# Mutational analysis of a nanobody against a DUF4440 protein

The nanobody covers a surface where loops meet a helix and several strands on a DUF4440 domain-containing protein from Roseobacteraceae. The patch mixes proline and aliphatic side chains with polar and acidic loop residues. All structures and binding outcomes described here come from computation, not measurement.

Target sequence: MRVFALLLALVFPLTAQAQTNDTSNPIIARMAALVDAYNAQDLQAIGAIYHPEAALFAPGEAAILGREAIMQHYADAIAAGATEVQFRTFDIRPSEIMAVEIGETVVQVSGTGVVTRYMHVWEVDGDQILLTRDMYHVLGTQ

Starting nanobody: DVQLQESGGGLVQAGGSLRLSCAASGSSIANWIVGWWRQAPGKEREFVARILLGSGRKLADSVKGRFTISIDSAENTLALQMNRLKPEDTAVYYCFALSSGSYWGQGTQVTVSS

Predicted complex (target, then binder):
Amino acid sequence: MRVFALLLALVFPLTAQAQTNDTSNPIIARMAALVDAYNAQDLQAIGAIYHPEAALFAPGEAAILGREAIMQHYADAIAAGATEVQFRTFDIRPSEIMAVEIGETVVQVSGTGVVTRYMHVWEVDGDQILLTRDMYHVLGTQ
Amino acid sequence: DVQLQESGGGLVQAGGSLRLSCAASGSSIANWIVGWWRQAPGKEREFVARILLGSGRKLADSVKGRFTISIDSAENTLALQMNRLKPEDTAVYYCFALSSGSYWGQGTQVTVSS
Repeated sequence: MRVFALLLALVFPLTAQAQTNDTSNPIIARMAALVDAYNAQDLQAIGAIYHPEAALFAPGEAAILGREAIMQHYADAIAAGATEVQFRTFDIRPSEIMAVEIGETVVQVSGTGVVTRYMHVWEVDGDQILLTRDMYHVLGTQ
Repeated sequence: DVQLQESGGGLVQAGGSLRLSCAASGSSIANWIVGWWRQAPGKEREFVARILLGSGRKLADSVKGRFTISIDSAENTLALQMNRLKPEDTAVYYCFALSSGSYWGQGTQVTVSS
């Protein structure tokens, strides 16, 4: 049951809900590129979003360390039927060298939408911004 | 589509000052990662300064205390104030933005004579 999500939608009218995925923002553009790469099942493009030494913290699993291991995690998720990802970024907090992004995804797993909430740490590396820490948890299904 | 145009370069004596500007088209640069890079003859392009999403500033160690980076939101321009210039600051200075993609200006020459 999505009671909290329904309450937020009812309490926060268009101004609170007007935060859309604005891909002129580089963090949102990079997250959109990750989602697009996933939906295209393009493991190389997925890997290019992550820093080579990135860490992924999936629910109930040991830390997944490094770009190659993270790419394999995505390959396994796709093979298990997790497809058609959509996302919405809720918040971005920048600092001197990094930004924290909070958002949600809906992932289709054999026809069931699994809702996750994620926290991403993005770091500037030269003329790029790369995902260095990725942690998420499951909120439920819909 | 993002377009960046630098201005303010020129010839200056060592110890002098210059102010570079970068005019941006499109949405507000306060929502971008924007900065300055420079390339001296025969050298690789190197980082000078950036502002991350209108907030976090970083300067290269070689320019800390001498250069200041800022955004003018009303004019949608990025500025680099360069003080106490040295001959080794001689380079083409490029405005840079990360937005929907990576965008570079055409560059402006800064020449510091001894």

Numbering runs sequentially along each chain and follows no antibody scheme. Every mutation is in the nanobody, and each variant is built on and compared with the incumbent, the best design so far.

## 1. Position 56

Isoleucine in place of Gly56, in CDR2, is predicted to be harmful. Glycine only grazes target Ser95 and Glu96, whereas isoleucine packs against both and against Pro94. However, the nanobody's Leu52 loses target Pro94 and Met98, suggesting that the branched side chain displaces its neighbour. Glycine stays.

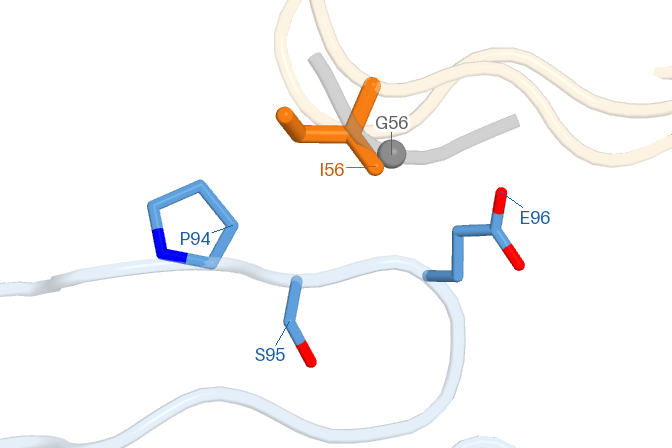
Isoleucine in place of Gly56 beside target Pro94, Ser95 and Glu96, with the old side chain gray, the new one orange and target residues blue. Throughout, dashed lines are the polar contacts of just the one model drawn; only those that persist from model to model count as bonds in the text.

## 2. Positions 33 and 99

Lysine in place of Ile33 (CDR1), with alanine in place of Ser99 (CDR3), is predicted to be very harmful, and no reliable pose emerges. In the incumbent, Ile33 rests on target Pro26 and Ile129, and Ser99 hydrogen-bonds to the backbone of target Ser24. A charge on a nonpolar patch or a missing hydroxyl could each be responsible.

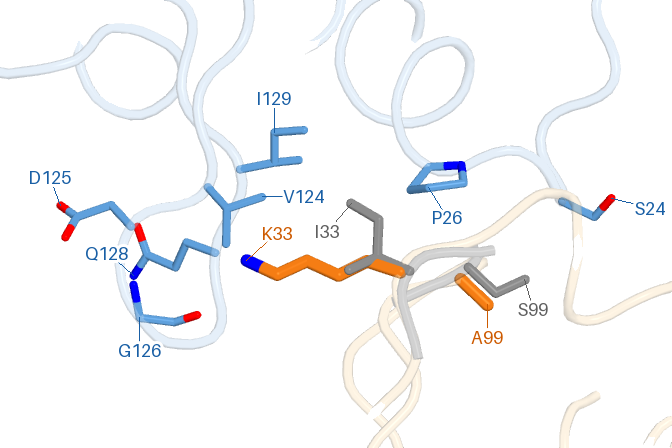
Lysine at 33 and alanine at 99, laid onto the earlier pose near target Ser24, Pro26 and Ile129.

## 3. Positions 33 and 53

Phenylalanine in place of Ile33 and isoleucine in place of Leu53 (CDR2) are together predicted to be severely harmful. Both original residues pack on target Pro26, and Leu53 also reaches Pro94. The variant cannot be placed confidently although both replacements are hydrophobic, so shape may matter at one or both sites.

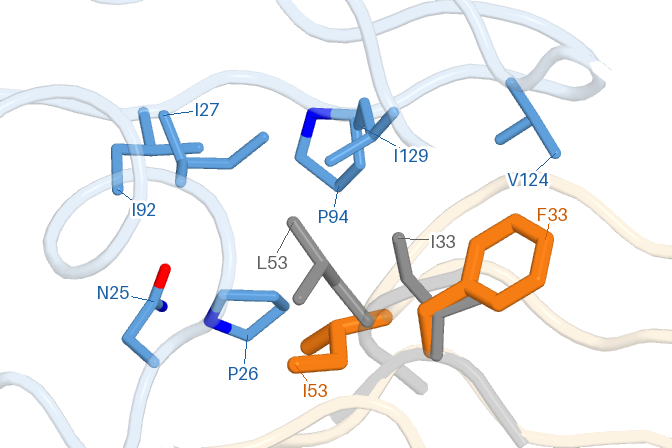
Phenylalanine at 33 and isoleucine at 53, laid onto the earlier pose near target Pro26, Pro94 and Ile129.

## 4. Positions 31 and 52

Leucine in place of Asn31 (CDR1), paired with isoleucine in place of Leu52, is predicted to do great harm and leaves the pose uncertain. Asn31 merely skirts target Ser24, Asn25 and Pro26, while Leu52 packs on target Pro94 and Met98. Branching nearer the backbone may spoil that packing, but the two effects cannot be separated.

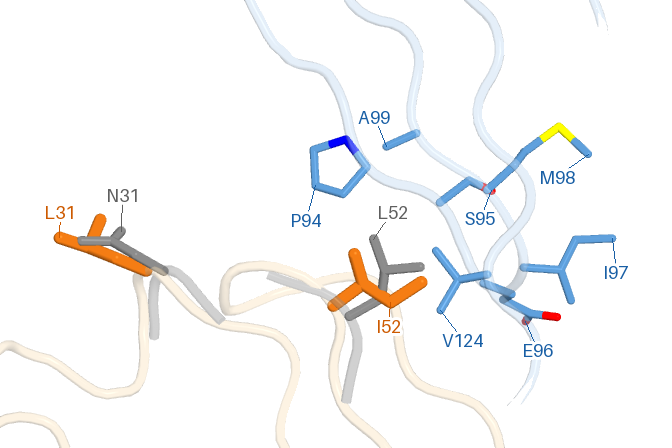
Leucine at 31 and isoleucine at 52, with target Pro94, Ile97, Met98 and Val124.

## 5. Positions 27 and 98

With proline in place of Ser27 (CDR1) and aspartate in place of Leu98 (CDR3), the change is predicted to be very harmful. No dependable pose remains. Proline cannot donate a hydrogen bond to replace the one between Ser27 and target Ser24. Aspartate brings a negative charge where leucine packs on target Asp127 and Gln128, making repulsion plausible too.

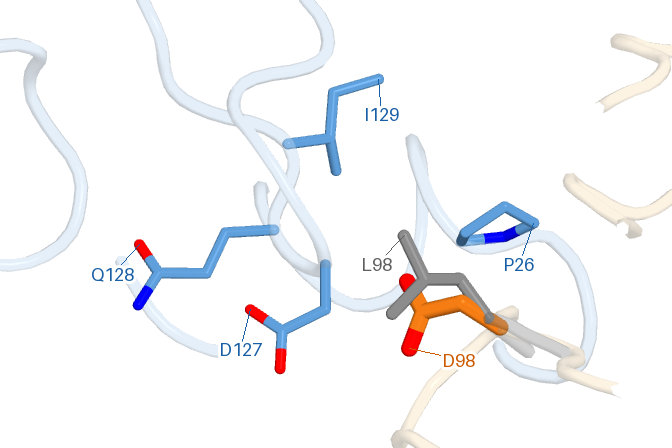
Aspartate in place of Leu98, laid onto the earlier pose near target Asp127 and Gln128.

## 6. Positions 33 and 99

Phenylalanine in place of Ile33, now with glycine in place of Ser99, is predicted to be strongly harmful. The ring retains target Ile129 and reaches Val124 and Asp127, but gives up Pro26. Glycine loses the hydrogen bond to target Ser24. Elsewhere, the nanobody's Trp104 gains target Asp127 while Leu52 leaves target Pro94. The new contacts apparently fail to repay the losses.

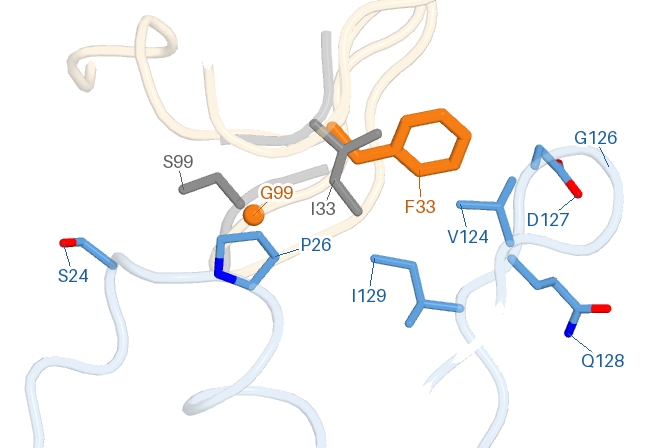
Phenylalanine at 33 and glycine at 99, with target Ser24, Pro26, Val124, Asp127 and Ile129.

## 7. Position 32

Alanine in place of Trp32, in CDR1, is predicted to be very harmful. Tryptophan only brushes target Ser24 and Pro26, and alanine brushes Pro26 alone. The nanobody's Ser99 also loses its bond to the target Ser24 backbone, so the damage may be indirect. The starting design remains the incumbent.

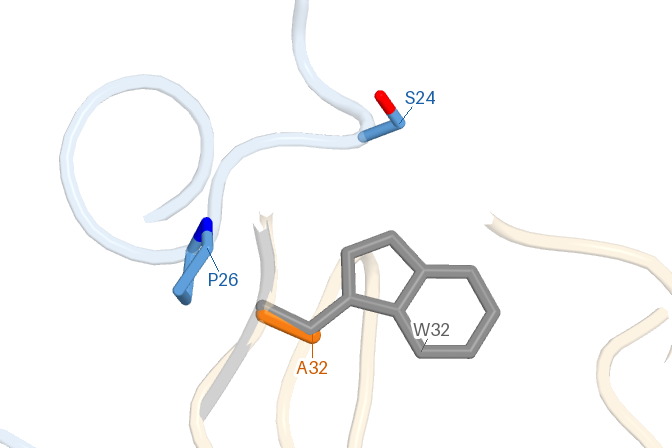
Alanine in place of Trp32, near target Ser24 and Pro26.

## 8. Positions 56 and 58

Alanine in place of Gly56 and asparagine in place of Lys58, both in CDR2, are jointly predicted to be helpful. Alanine packs on target Ser95 and Glu96, while residue 58 stays in marginal contact with target Glu96 and Ile97. The nanobody's Leu98 gains target Pro26, although Arg50 loses its hydrogen bond to the target Glu96 backbone and Leu52 leaves target Met98.

A methyl group may fit where isoleucine is too bulky, but neither mutation can be credited alone. Both are carried forward in the new incumbent.

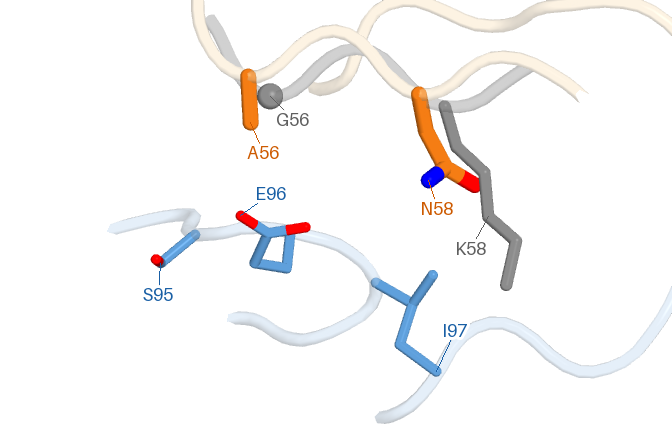
Alanine at 56 and asparagine at 58, beside target Ser95, Glu96 and Ile97.

## 9. Positions 33 and 55

Valine in place of Ile33, with arginine in place of Ser55 (CDR2), is predicted to be severely harmful and yields no trustworthy pose. Valine is one carbon short of the side chain that spans target Pro26 and Ile129. Arginine adds bulk and charge where serine hardly meets target Pro94. This variant alone cannot apportion the harm.

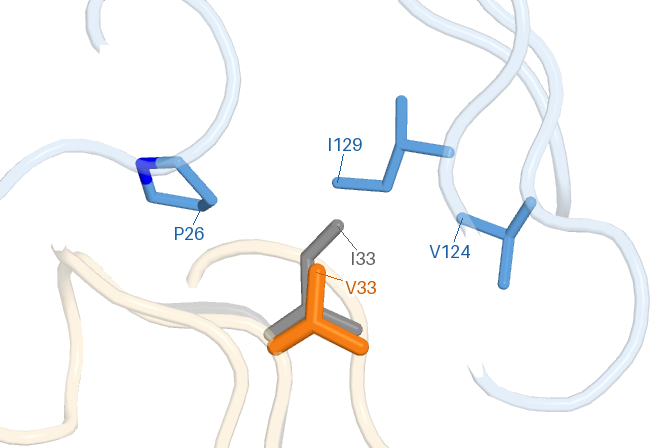
Valine in place of Ile33, with target Pro26, Val124 and Ile129.

## 10. Position 50

Serine in place of Arg50, in CDR2, is predicted to be very harmful, leaving the complex without a confident arrangement. The incumbent's arginine packs on target Val124. Serine probably lacks the reach, and it also removes a positive charge facing an acidic surface.

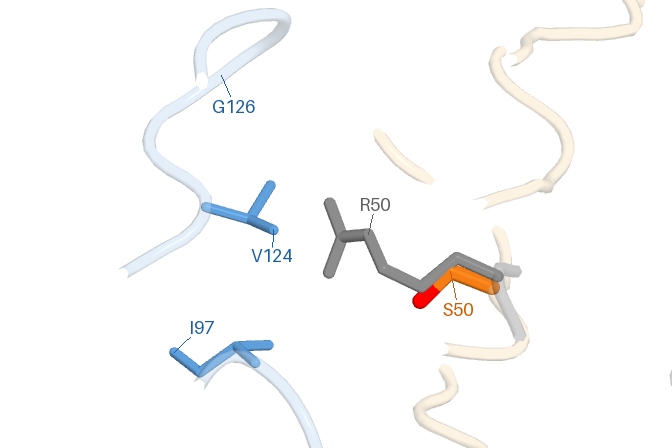
Serine in place of Arg50, with target Ile97, Val124 and Gly126.

## 11. Position 55

Arginine in place of Ser55, this time alone, is predicted to be harmless but no improvement. The arginine and the adjacent Ala56 both gain packing on target Pro94 without evident benefit, and serine is retained. This tolerance points to Val33 as the likely cause of the harm in variant 9.

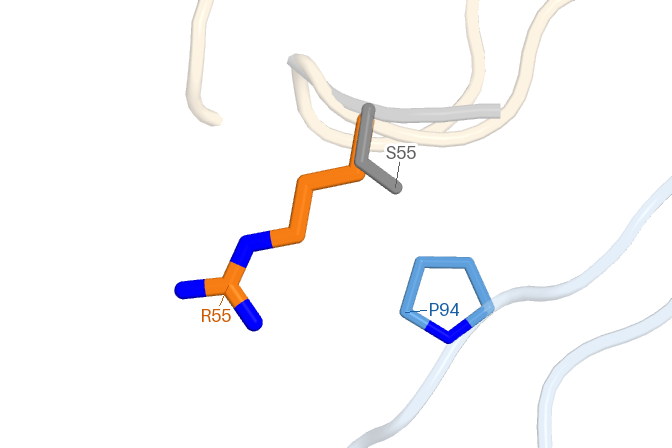
Arginine in place of Ser55, beside target Pro94.

## 12. Position 52

Tyrosine in place of Leu52 is predicted to do considerable harm. In the incumbent, leucine packs on target Pro94, Ile97 and Val124. Tyrosine keeps only Val124, adding packing on target Glu96 and a hydrogen bond to its backbone. The nanobody's Leu98 meanwhile loses target Pro26 and Gln128. The larger ring seems to buy a polar contact at the expense of packing in two loops.

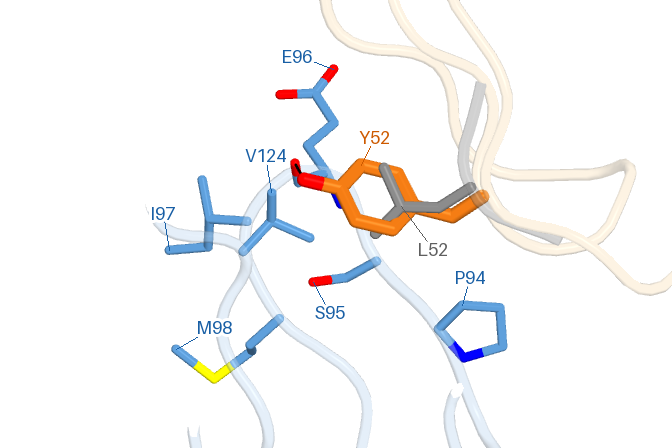
Tyrosine in place of Leu52, with target Pro94, Glu96, Ile97 and Val124.

## 13. Positions 27 and 58

Asparagine in place of Ser27 and glycine in place of Asn58 are predicted to be harmful in combination. Ser27 scarcely meets target Ser24 in this incumbent, whereas asparagine packs on it and forms a hydrogen bond. Glycine loses a faint contact with target Ile97, and the nanobody's Ala56 gains target Pro94. These mostly added contacts do not explain the decline.

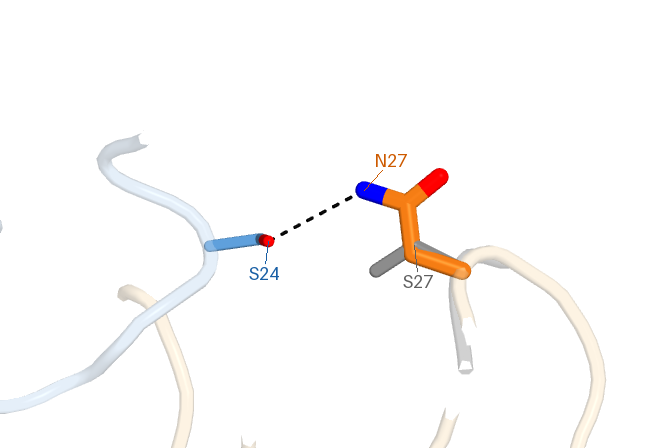
Asparagine in place of Ser27, beside target Ser24.

## 14. Positions 32 and 96

Tyrosine in place of both Trp32 and Phe96 (CDR3) is predicted to be very harmful, with no convincing pose. The incumbent's Trp32 hydrogen-bonds to the target Ser24 backbone, and its Phe96 packs on target Asp127. Tyrosine could misplace the donor at the first site or crowd the second with its hydroxyl.

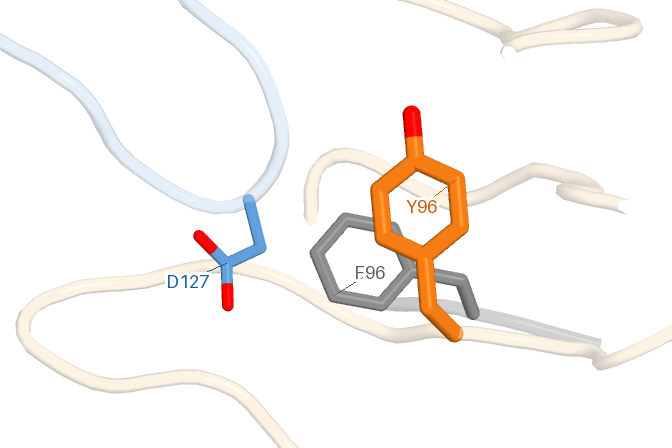
Tyrosine in place of the nanobody's Phe96, beside target Asp127.

## 15. Positions 55 and 58

Aspartate in place of Ser55, with lysine in place of Asn58, is predicted to be harmful. Aspartate packs on target Pro94, and lysine remains peripheral to target Glu96 and Ile97. The nanobody's Arg50 recovers its bond to the target Glu96 backbone, but Leu52 loses target Ile97 and Leu98 loses target Pro26 and Ile129. The leucine packing may be worth more than that bond, though either mutation could cause the shift.

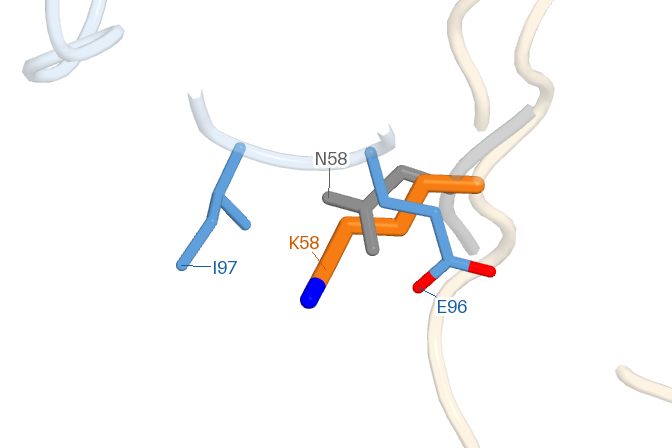
Lysine in place of Asn58, near target Glu96 and Ile97.

## 16. Position 50

Leucine in place of Arg50 is predicted to be severely harmful and, like serine, gives no reliable pose. Hydrophobicity alone does not replace the arginine lying against target Val124, which suggests that its length, its charge or both matter.

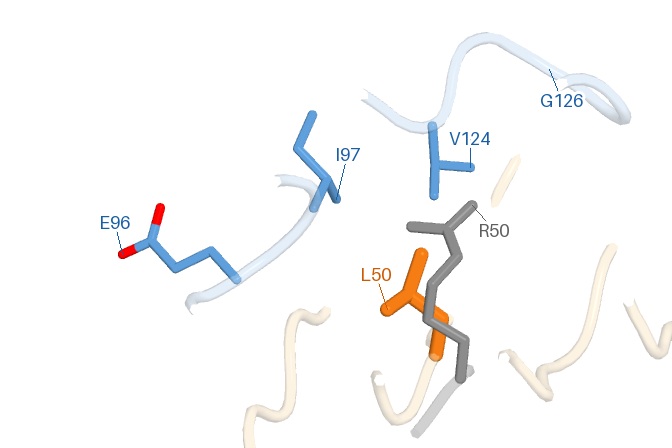
Leucine in place of Arg50, with target Glu96, Ile97, Val124 and Gly126.

## 17. Position 32

Asparagine in place of Trp32 is predicted to be helpful. Both residues hydrogen-bond to the target Ser24 backbone, so the contacts do not account for the gain. A compact amide may supply the bond more comfortably than an indole, while alanine has no side-chain donor. This variant becomes the incumbent.

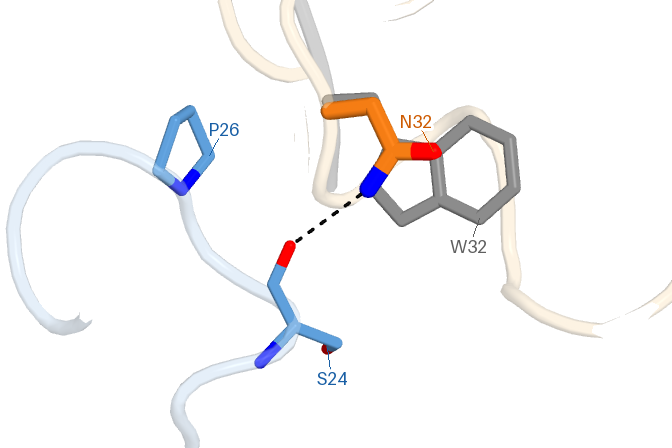
Asparagine in place of Trp32, near target Ser24 and Pro26.

## 18. Position 98

Arginine in place of Leu98 is predicted to be very harmful, and the pose becomes uncertain. Leucine packs on target Pro26, Gln128 and Ile129. A long, charged side chain probably suits this largely nonpolar site poorly, despite the nearby target Asp127. Leucine stays.

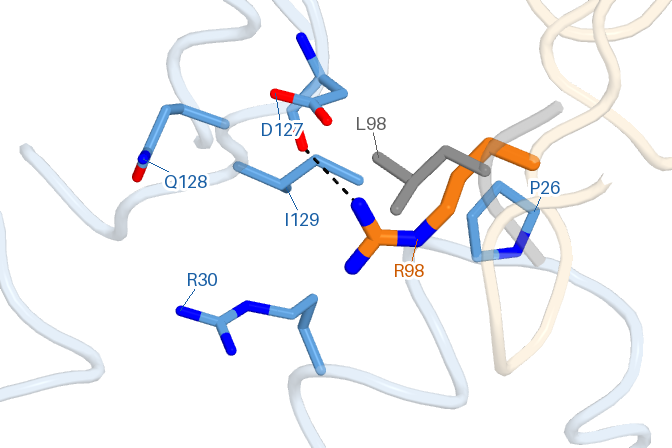
Arginine in place of Leu98, with target Pro26, Arg30, Asp127, Gln128 and Ile129.

## The resulting design

The best design overall is variant 17, which carries Asn32, Ala56 and Asn58. It has a confidently modelled interface and is predicted to bind better than the starting nanobody.

Final nanobody: DVQLQESGGGLVQAGGSLRLSCAASGSSIANNIVGWWRQAPGKEREFVARILLGSARNLADSVKGRFTISIDSAENTLALQMNRLKPEDTAVYYCFALSSGSYWGQGTQVTVSS

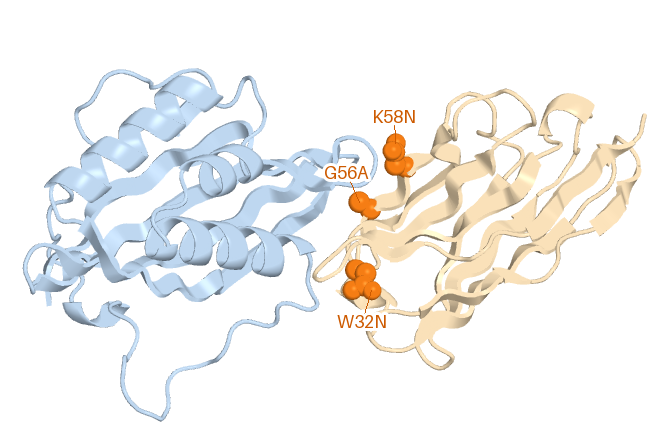
The final complex, with the target pale blue, the nanobody pale orange and side chains that differ from the start as orange spheres.

## What the target wants from a binder

The predictions favor closely fitted aliphatic side chains on the target's nonpolar residues. The nanobody's Ile33, Leu53 and Leu98 share target Pro26, with Leu98 extending to Gln128 and Ile129. Its Leu52 covers target Pro94, Ile97 and Val124, and Arg50 also lies against Val124. A small residue at nanobody position 56 appears to suit target Pro94 and Ser95.

Polar recognition centres on the target's backbone: the nanobody's Asn32 and Ser99 bond to that of Ser24, and Ser102 to that of Asp127. Its aromatic Trp37, Phe96 and Trp104 also pack on target Asp127, although their individual contributions remain untested.

The predictions disfavor serine or leucine at nanobody position 50, alanine at 32, tyrosine at 52, isoleucine at 56 and arginine at 98. Every variant replacing Ile33 also fares badly, albeit always with a second mutation, whereas position 55 tolerates arginine. Overall, they favor preserving the aliphatic packing and the backbone bonds to target Ser24 over adding contacts that disturb them.